# A nanobody against a halobacterial pterin-binding domain-containing protein

The target, a pterin-binding domain-containing protein from Halobacteria: MNLKMAHEPNDADGLILNTLTEGRNSPQNLADKLDYSRQYVQNRLQLLNAAEFVENIGGGLYELTDKGRDEIGAPERDQLERVADALDEIEAAFERGDPEAARAALEQAQEAISDTNSND

The starting nanobody, numbered sequentially along its chain: QGQLVESGGGLVQPGGSLRLSCADAGDSFSKFPMAWYRQAPGKERELVARISFKGYIYYADFVKGRFTISRDNAKSTLYLQMNSLKPEDTAMYYCARIEGPPNSQEPYTYWGQGTRVTVSA

Co-folded model of the target and the binder:
């Protein structure tokens, strides 16, 4: 596993990460939106994934990690999104018979609910 | 020669406005993303705003709604309207055209020579 980025981060990395703050995305859609080639975006995403700024979530989709949000100074994912993601993982964990993963996801949902940071 | 030429820089008071222009003598202006970068003394060049040829616009966080990037394809000209200027905006401002790579390599960036913006009392 290579944890080092092969090259210095560049402006394309920032644009990709910023676009991913809007939600999960594919190399092709990112390339079309940002006016890059798909091959170039795919290569940058592999480097960003190796640096743990993004995660390949299957189906050709990538999403921003918490580390990636910190790198670009983006605000944390909102509380509702974090709860929704945790609930999806609970369901998936039960479907594959993995109760430890389900418990971990439940704890994540509970942490997201207790992390009130804007209202009230 | 055949390069990007910036204009519209100058000295302005805090809170003032400037409109930067960048003339592109190339035949492919409307086919490429265009951007404004700036470089303050002793700092690295940084992206200010970028507009794709399909119209997606990105602004750096420090812009905070004060600047507006636009393009006029009929005149092959890129603009940056800069309002509510602050002393921190003092820098050399560069126009850039970003051409797609022939393969998976980094896109080619063609730079202008820059126009100076100074914001001081």
């Amino acid at each position: 596993m290579n944890l080092k980025m092969a090259h210095e981060p560049n402006d394309a990395d920032g644009l990709i990460l910023n676009t991913l703050t809007e939600g999960r995305n594919s190399p092709q859609n990112l390339a079309d939106k940002l006016d890059y080639s798909r091959q170039y975006v795919q290569n940058r995403l592999q480097l960003l994934n190796a640096a743990e700024f993004v995660e390949n979530i299957g189906g050709g989709l990538y999403e921003l990690t918490d580390k990636g949000r910190d790198e670009i100074g983006a605000p944390e994912r909102d509380q509702l999104e974090r709860v929704a993601d945790a609930l999806d993982e609970i369901e998936a964990a039960f479907e594959r018979g993995d109760p430890e993963a389900a418990r971990a996801a439940l704890e994540q949902a509970q942490e997201a609910i207790s992390d009130t940071n804007s209202n009230d | 020669q055949g390069q990007l030429v910036e204009s519209g820089g100058g000295l302005v008071q805090p809170g003032g406005s400037l409109r930067l222009s960048c003339a592109d003598a190339g035949d492919s202006f409307s086919k490429f993303p265009m951007a404004w970068y700036r470089q303050a003394p002793g700092k690295e060049r940084e992206l200010v705003a970028r507009i794709s040829f399909k119209g997606y616009i990105y602004y750096a966080d420090f812009v905070k709604g004060r600047f507006t990037i636009s393009r006029d394809n009929a005149k092959s000209t890129l603009y940056l309207q800069m309002n509510s200027l602050k002393p921190e905006d003092t820098a050399m401002y560069y126009c850039a055209r970003i051409e797609g790579p022939p393969n998976s390599q980094e896109p080619y960036t063609y730079w202008g020579q820059g126009t100076r913006v100074t914001v001081s009392a």

All structures and binding outcomes described here were predicted by computation, and none was measured.

## CDR1 and CDR2 around the target's Asp35

In the first round, P33F in the binder's CDR1 produced looser predicted binding than the starting design. Pro33 had rested against the target's Asp35, a loop residue, but with phenylalanine the complex could not be modelled reliably. The aromatic ring probably needed more room than the site offered. The starting sequence remained the working design.

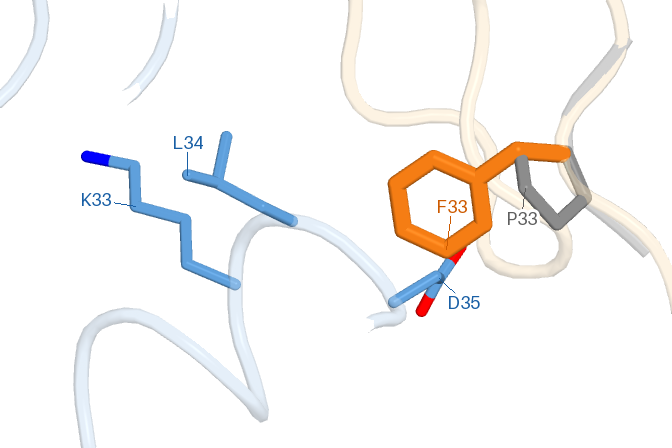
P33F overlaid on the earlier pose near target Lys33, Leu34 and Asp35, with the old side chain gray, the new one orange and target residues blue. Throughout, dashed lines are the polar contacts of just the one model drawn; the discussion ignores those that don't recur across predictions.

Given S52H in CDR2, predicted binding dropped. The binder's Ser52 had touched the target's Asp35 and formed a hydrogen bond with it, whereas the histidine variant found no convincing placement. Histidine can also form hydrogen bonds, but its ring may not have fitted where a small hydroxyl did.

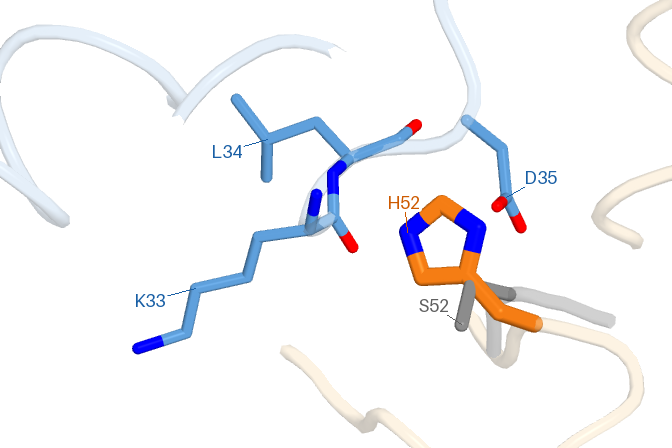
S52H overlaid on the earlier pose, beside target Lys33, Leu34 and Asp35.

The S52K variant's computed affinity appeared lower than that of the working design. Lysine could in principle have replaced serine's hydrogen bond to the target's Asp35 with a salt bridge, yet no dependable complex emerged. A complementary charge apparently did not make up for the longer side chain.

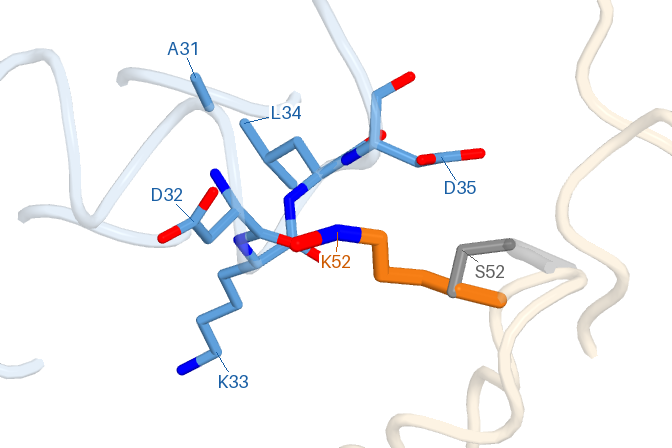
S52K with the target stretch from Ala31 to Asp35.

The R50Y mutant, also altered in CDR2, was expected to bind less avidly than the working design. Arg50 had lain against the target's helical Leu15 and donated a hydrogen bond to the backbone of its Leu34. With tyrosine the binding geometry became uncertain, perhaps because a rigid phenol could not copy arginine's flexible reach.

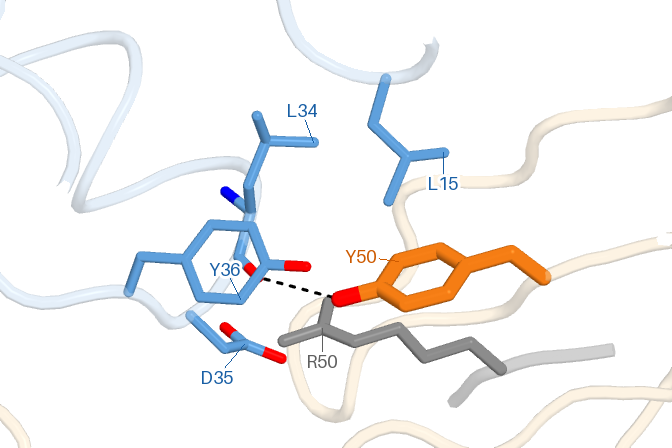
R50Y among target Leu15, Leu34, Asp35 and Tyr36.

The S52M form of the binder was predicted to grip the target less tightly. Methionine added length and removed the hydroxyl that had bonded to the target's Asp35, and the model gave no trustworthy arrangement. A flexible, nonpolar chain thus fared poorly too, which suggested that small size mattered here.

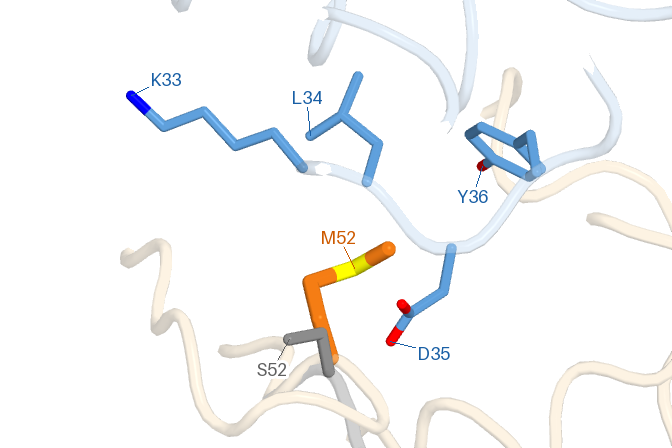
S52M overlaid on the earlier pose, with target residues Lys33 to Tyr36.

Y58K in CDR2 produced looser modelled binding than the working design. Tyr58 had covered Leu15 and Asn18 on a target helix, while the lysine variant could not be placed with confidence. A thin, charged chain was presumably a poor substitute for a broad ring on that partly hydrophobic surface.

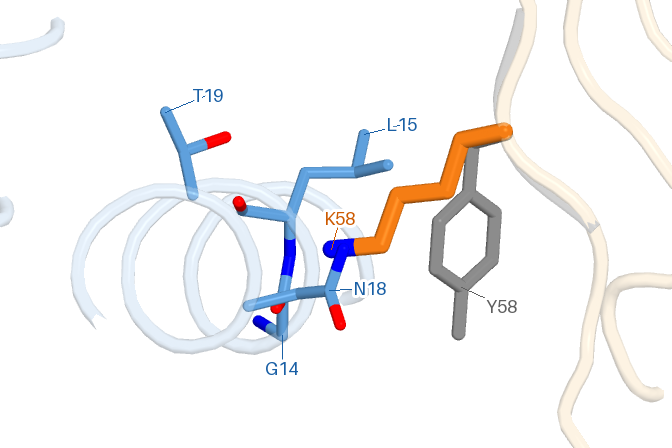
Y58K overlaid on the earlier pose, facing target Gly14, Leu15, Asn18 and Thr19.

With F53K in CDR2, predicted binding rose. Phe53 had contacted the target's Asp35 and offered it a backbone hydrogen bond. Lysine kept both interactions and added a salt bridge to the same aspartate, although the binder's Ser52 lost its close packing there. An amine plausibly suited the carboxylate better than a nonpolar ring had, and the swap entered the working design.

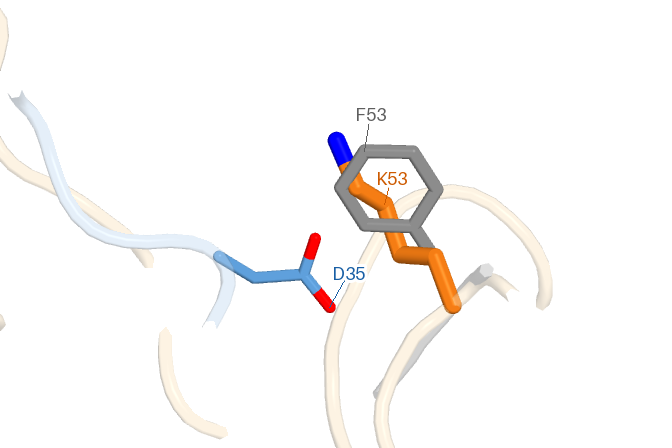
F53K beside target Asp35.

## The target's helices and the adjoining loop

The Y56L variant's predicted affinity was lower than that of the working design, which now carried Lys53. Tyr56 in CDR2 had spanned the target's Lys33 and Leu34, but leucine reached only Lys33. The shorter, branched side chain seemed unable to cover this helix end as the flat ring did, so tyrosine stayed.

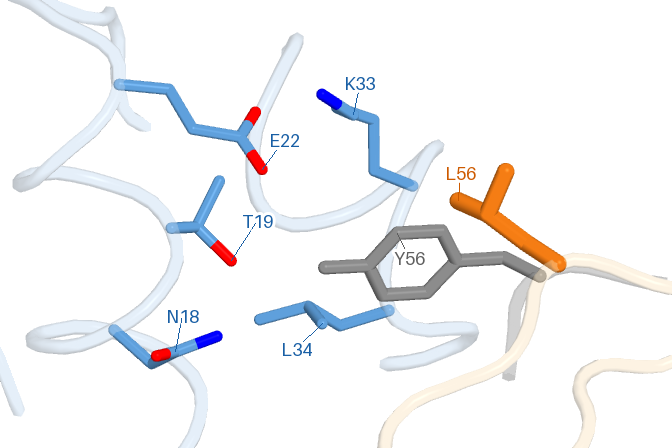
Y56L with target Asn18, Thr19, Glu22, Lys33 and Leu34.

The P33E mutant was expected to bind far less avidly than the working design. Where proline had met the target's Asp35, glutamate left the model without a credible complex. The swap would have put a larger, negatively charged side chain next to a carboxylate, so repulsion may have compounded crowding.

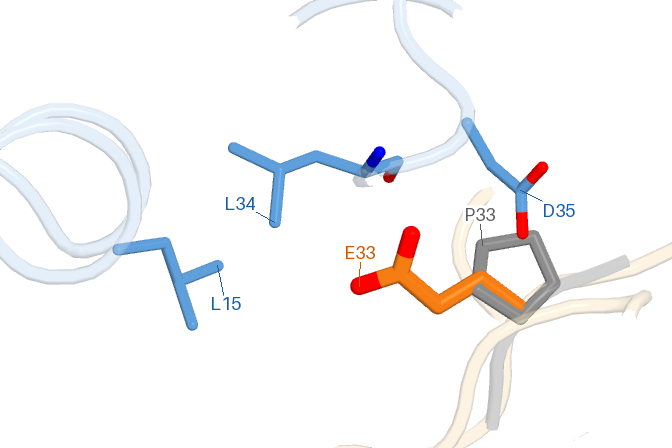
P33E overlaid on the earlier pose, near target Leu15, Leu34 and Asp35.

## CDR3 along the target's Tyr36 to Tyr40

The S104N form gripped the target about as tightly as the working design in the prediction. Asparagine leaned on the target's Gln39 as serine had, and the binder's Glu106 gained a hydrogen bond to the target's Tyr40. The contacts did not explain why that bond brought no clear benefit. Ser104 was retained.

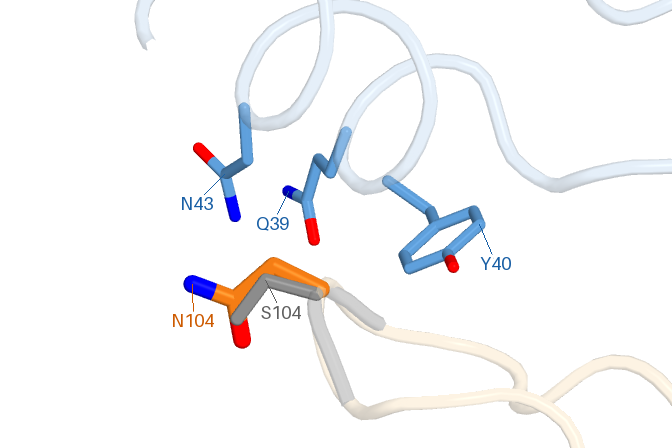
S104N near target Gln39, Tyr40 and Asn43.

In the next round, G100N produced tighter predicted binding than the working design. Gly100 in CDR3 had made no lasting contact with the target, whereas asparagine settled against the target's Tyr36. The added side chain probably engaged surface that glycine had left unused. Asn100 was carried forward alongside Lys53.

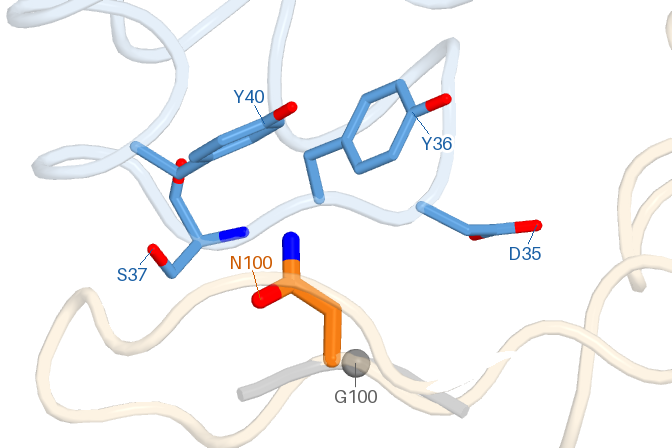
G100N with target Asp35, Tyr36, Ser37 and Tyr40.

## The surface from the target's Leu15 to its loop

Given S52W, modelled binding dropped steeply. In the working design, Ser52 by now only grazed the target's Lys33 and Asp35, yet tryptophan in its place yielded no well-defined complex. As with histidine, lysine and methionine, excess bulk was the likely cause. A residue can make little contact and still have little room to grow.

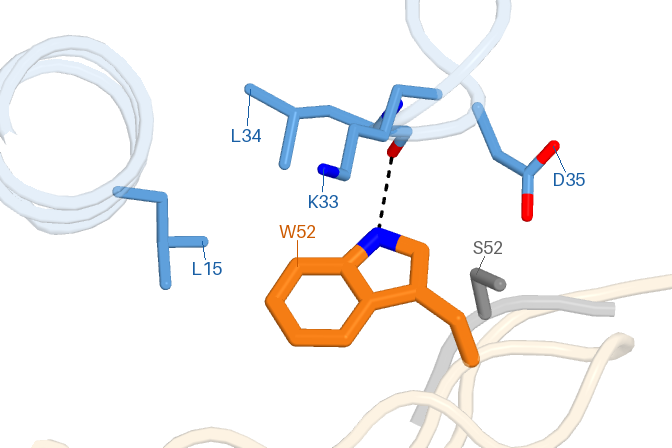
S52W among target Leu15, Lys33, Leu34 and Asp35.

The Y58L variant's computed affinity appeared far lower than that of the working design. Leucine preserved tyrosine's contact with the target's Leu15 but not with its Asn18. The binder's framework Leu47 also parted from target Asp11, and its Arg50 stopped packing against target Tyr36. Taken with Y58K, this suggested that the ring helped seat the wider interface in a way that hydrophobicity alone could not.

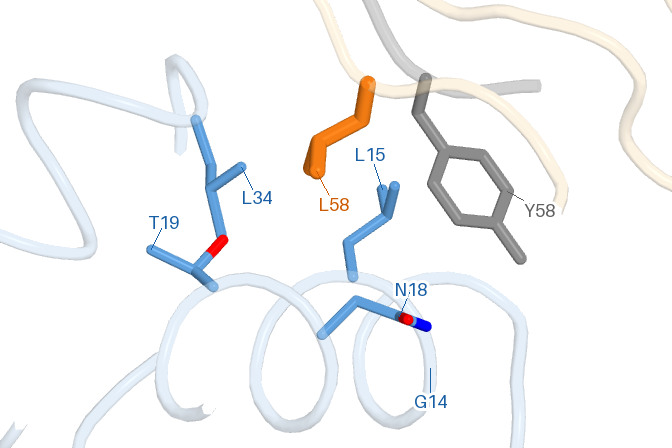
Y58L facing target Gly14, Leu15, Asn18, Thr19 and Leu34.

The P33A mutant was expected to bind more avidly than the working design. Alanine touched the target's Asp35 just as proline had, while in CDR3 Gln105 came against target Gln39 and Glu106 against target Tyr40. The local contact did not account for the gain, but a smaller, less constrained residue may have let the binder settle more closely. That reading also fitted the losses with phenylalanine and glutamate. Ala33 joined the working design.

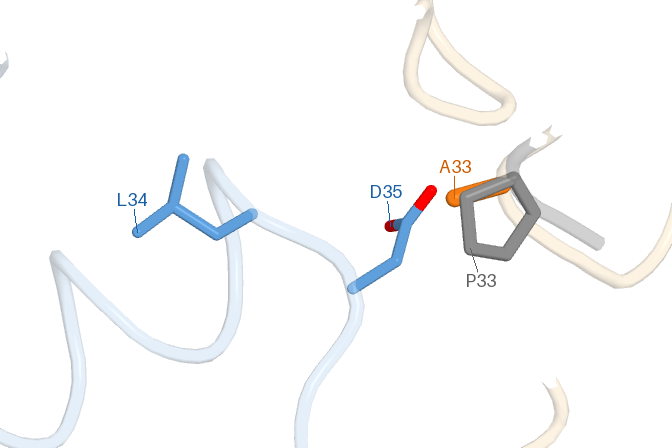
P33A beside target Leu34 and Asp35.

The R50E form was predicted to grip the target much less tightly. In the working design, Arg50 lay against the target's Leu15 and Tyr36, with hydrogen bonds to Tyr36 and the Leu34 backbone. Glutamate kept only the Leu15 contact, and the binder's Glu106 drew away from target Tyr40. A shorter side chain unable to donate those bonds was a likely cause, possibly worsened by negative charge near the target's Asp35.

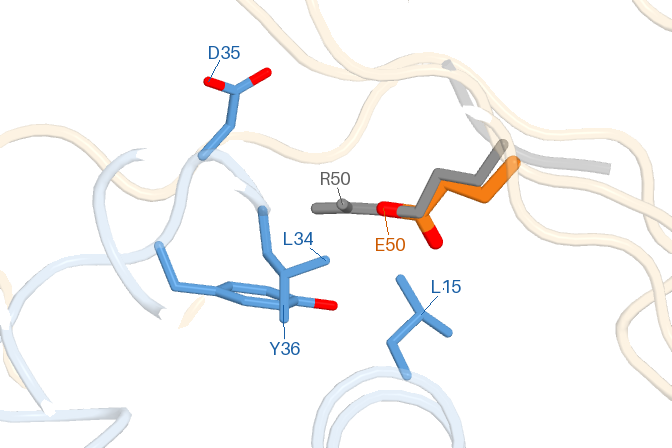
R50E with target Leu15, Leu34, Asp35 and Tyr36.

R50L produced far looser computed binding than the working design. Leucine made none of arginine's hydrogen bonds and merely brushed the target's Leu15. The binder's Leu47 picked up a contact with that residue, but its Ser104 lost a backbone hydrogen bond to target Ser37. Because a neutral swap also fared badly, arginine's reach and hydrogen bonding seemed to matter beyond the simple avoidance of an acid. Arg50 stayed.

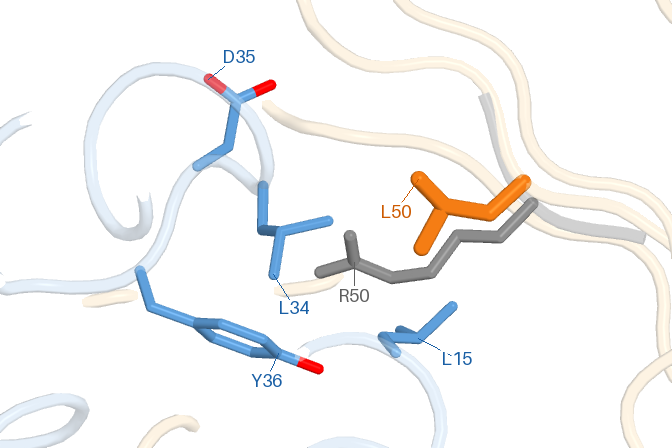
R50L amid target Leu15, Leu34, Asp35 and Tyr36.

## CDR3 at the target's Tyr36 and Ser37

With N100G, which restored the original glycine, predicted binding dropped. Asn100 in the working design touched the target's Tyr36 and Ser37 and formed a hydrogen bond to the Ser37 backbone. Glycine held no persistent contact, and the binder's Gln105 left target Gln39. The reversal agreed with the earlier G100N round, now with Ala33 present, and asparagine was kept.

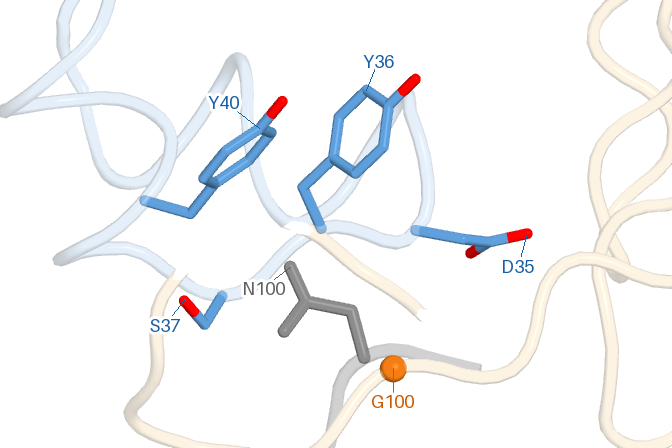
N100G near target Asp35, Tyr36, Ser37 and Tyr40.

## The interface as a whole

The best design of the series carried P33A+F53K+G100N: QGQLVESGGGLVQPGGSLRLSCADAGDSFSKFAMAWYRQAPGKERELVARISKKGYIYYADFVKGRFTISRDNAKSTLYLQMNSLKPEDTAMYYCARIENPPNSQEPYTYWGQGTRVTVSA

Its predicted binding was far better than that of the starting nanobody, although the interface was modelled with only moderate confidence.

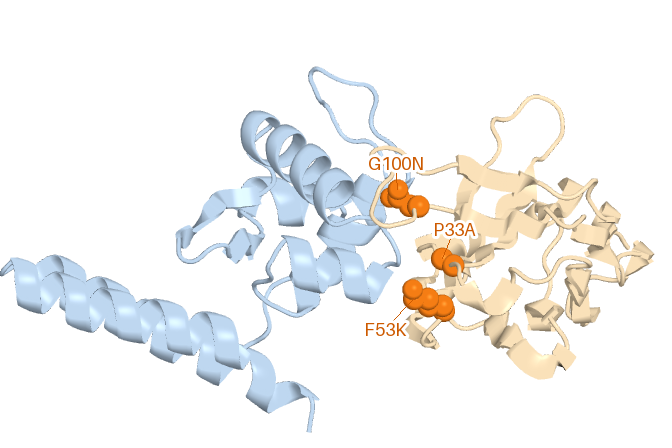
The whole final complex, with the target pale blue, the binder pale orange and the side chains of P33A+F53K+G100N as orange spheres.

The predictions favored a binder that surrounded the target's loop from Asp35 to Ser37 while covering the neighboring helices. At binder position 50 they favored arginine, which reached the target's Leu15, Leu34 and Tyr36. Beside the target's Asp35, they favored small residues at binder positions 33 and 52, alanine and serine, and lysine at 53. The lysine's salt bridge was absent from the final model, although its packing and backbone hydrogen bond remained, so charge pairing was a tentative explanation.

On the helices, the models preferred tyrosine at binder positions 56 and 58. In the final complex, Tyr56 covered the target's Lys33 and Leu34 and formed hydrogen bonds to its Thr19 and Glu22, while Tyr58 lay over the target's Leu15 and Asn18. In CDR3, asparagine was preferred at 100, and serine and asparagine served about equally at 104. The binder's Tyr37 and Leu47 met target Asp11, and its Gln105 to Pro107 lined target Tyr36, Gln39 and Tyr40, but no swap tested those positions.

The predictions argued against bulk at binder positions 33 and 52, acidic side chains at 33 and 50, and glycine at 100. They also disfavored trading Arg50 for tyrosine or leucine, or giving up the ring at 56 or 58. Positive charge near the target's Asp35 was favored only in a particular place, since lysine improved predicted binding at binder position 53 and weakened it at 52.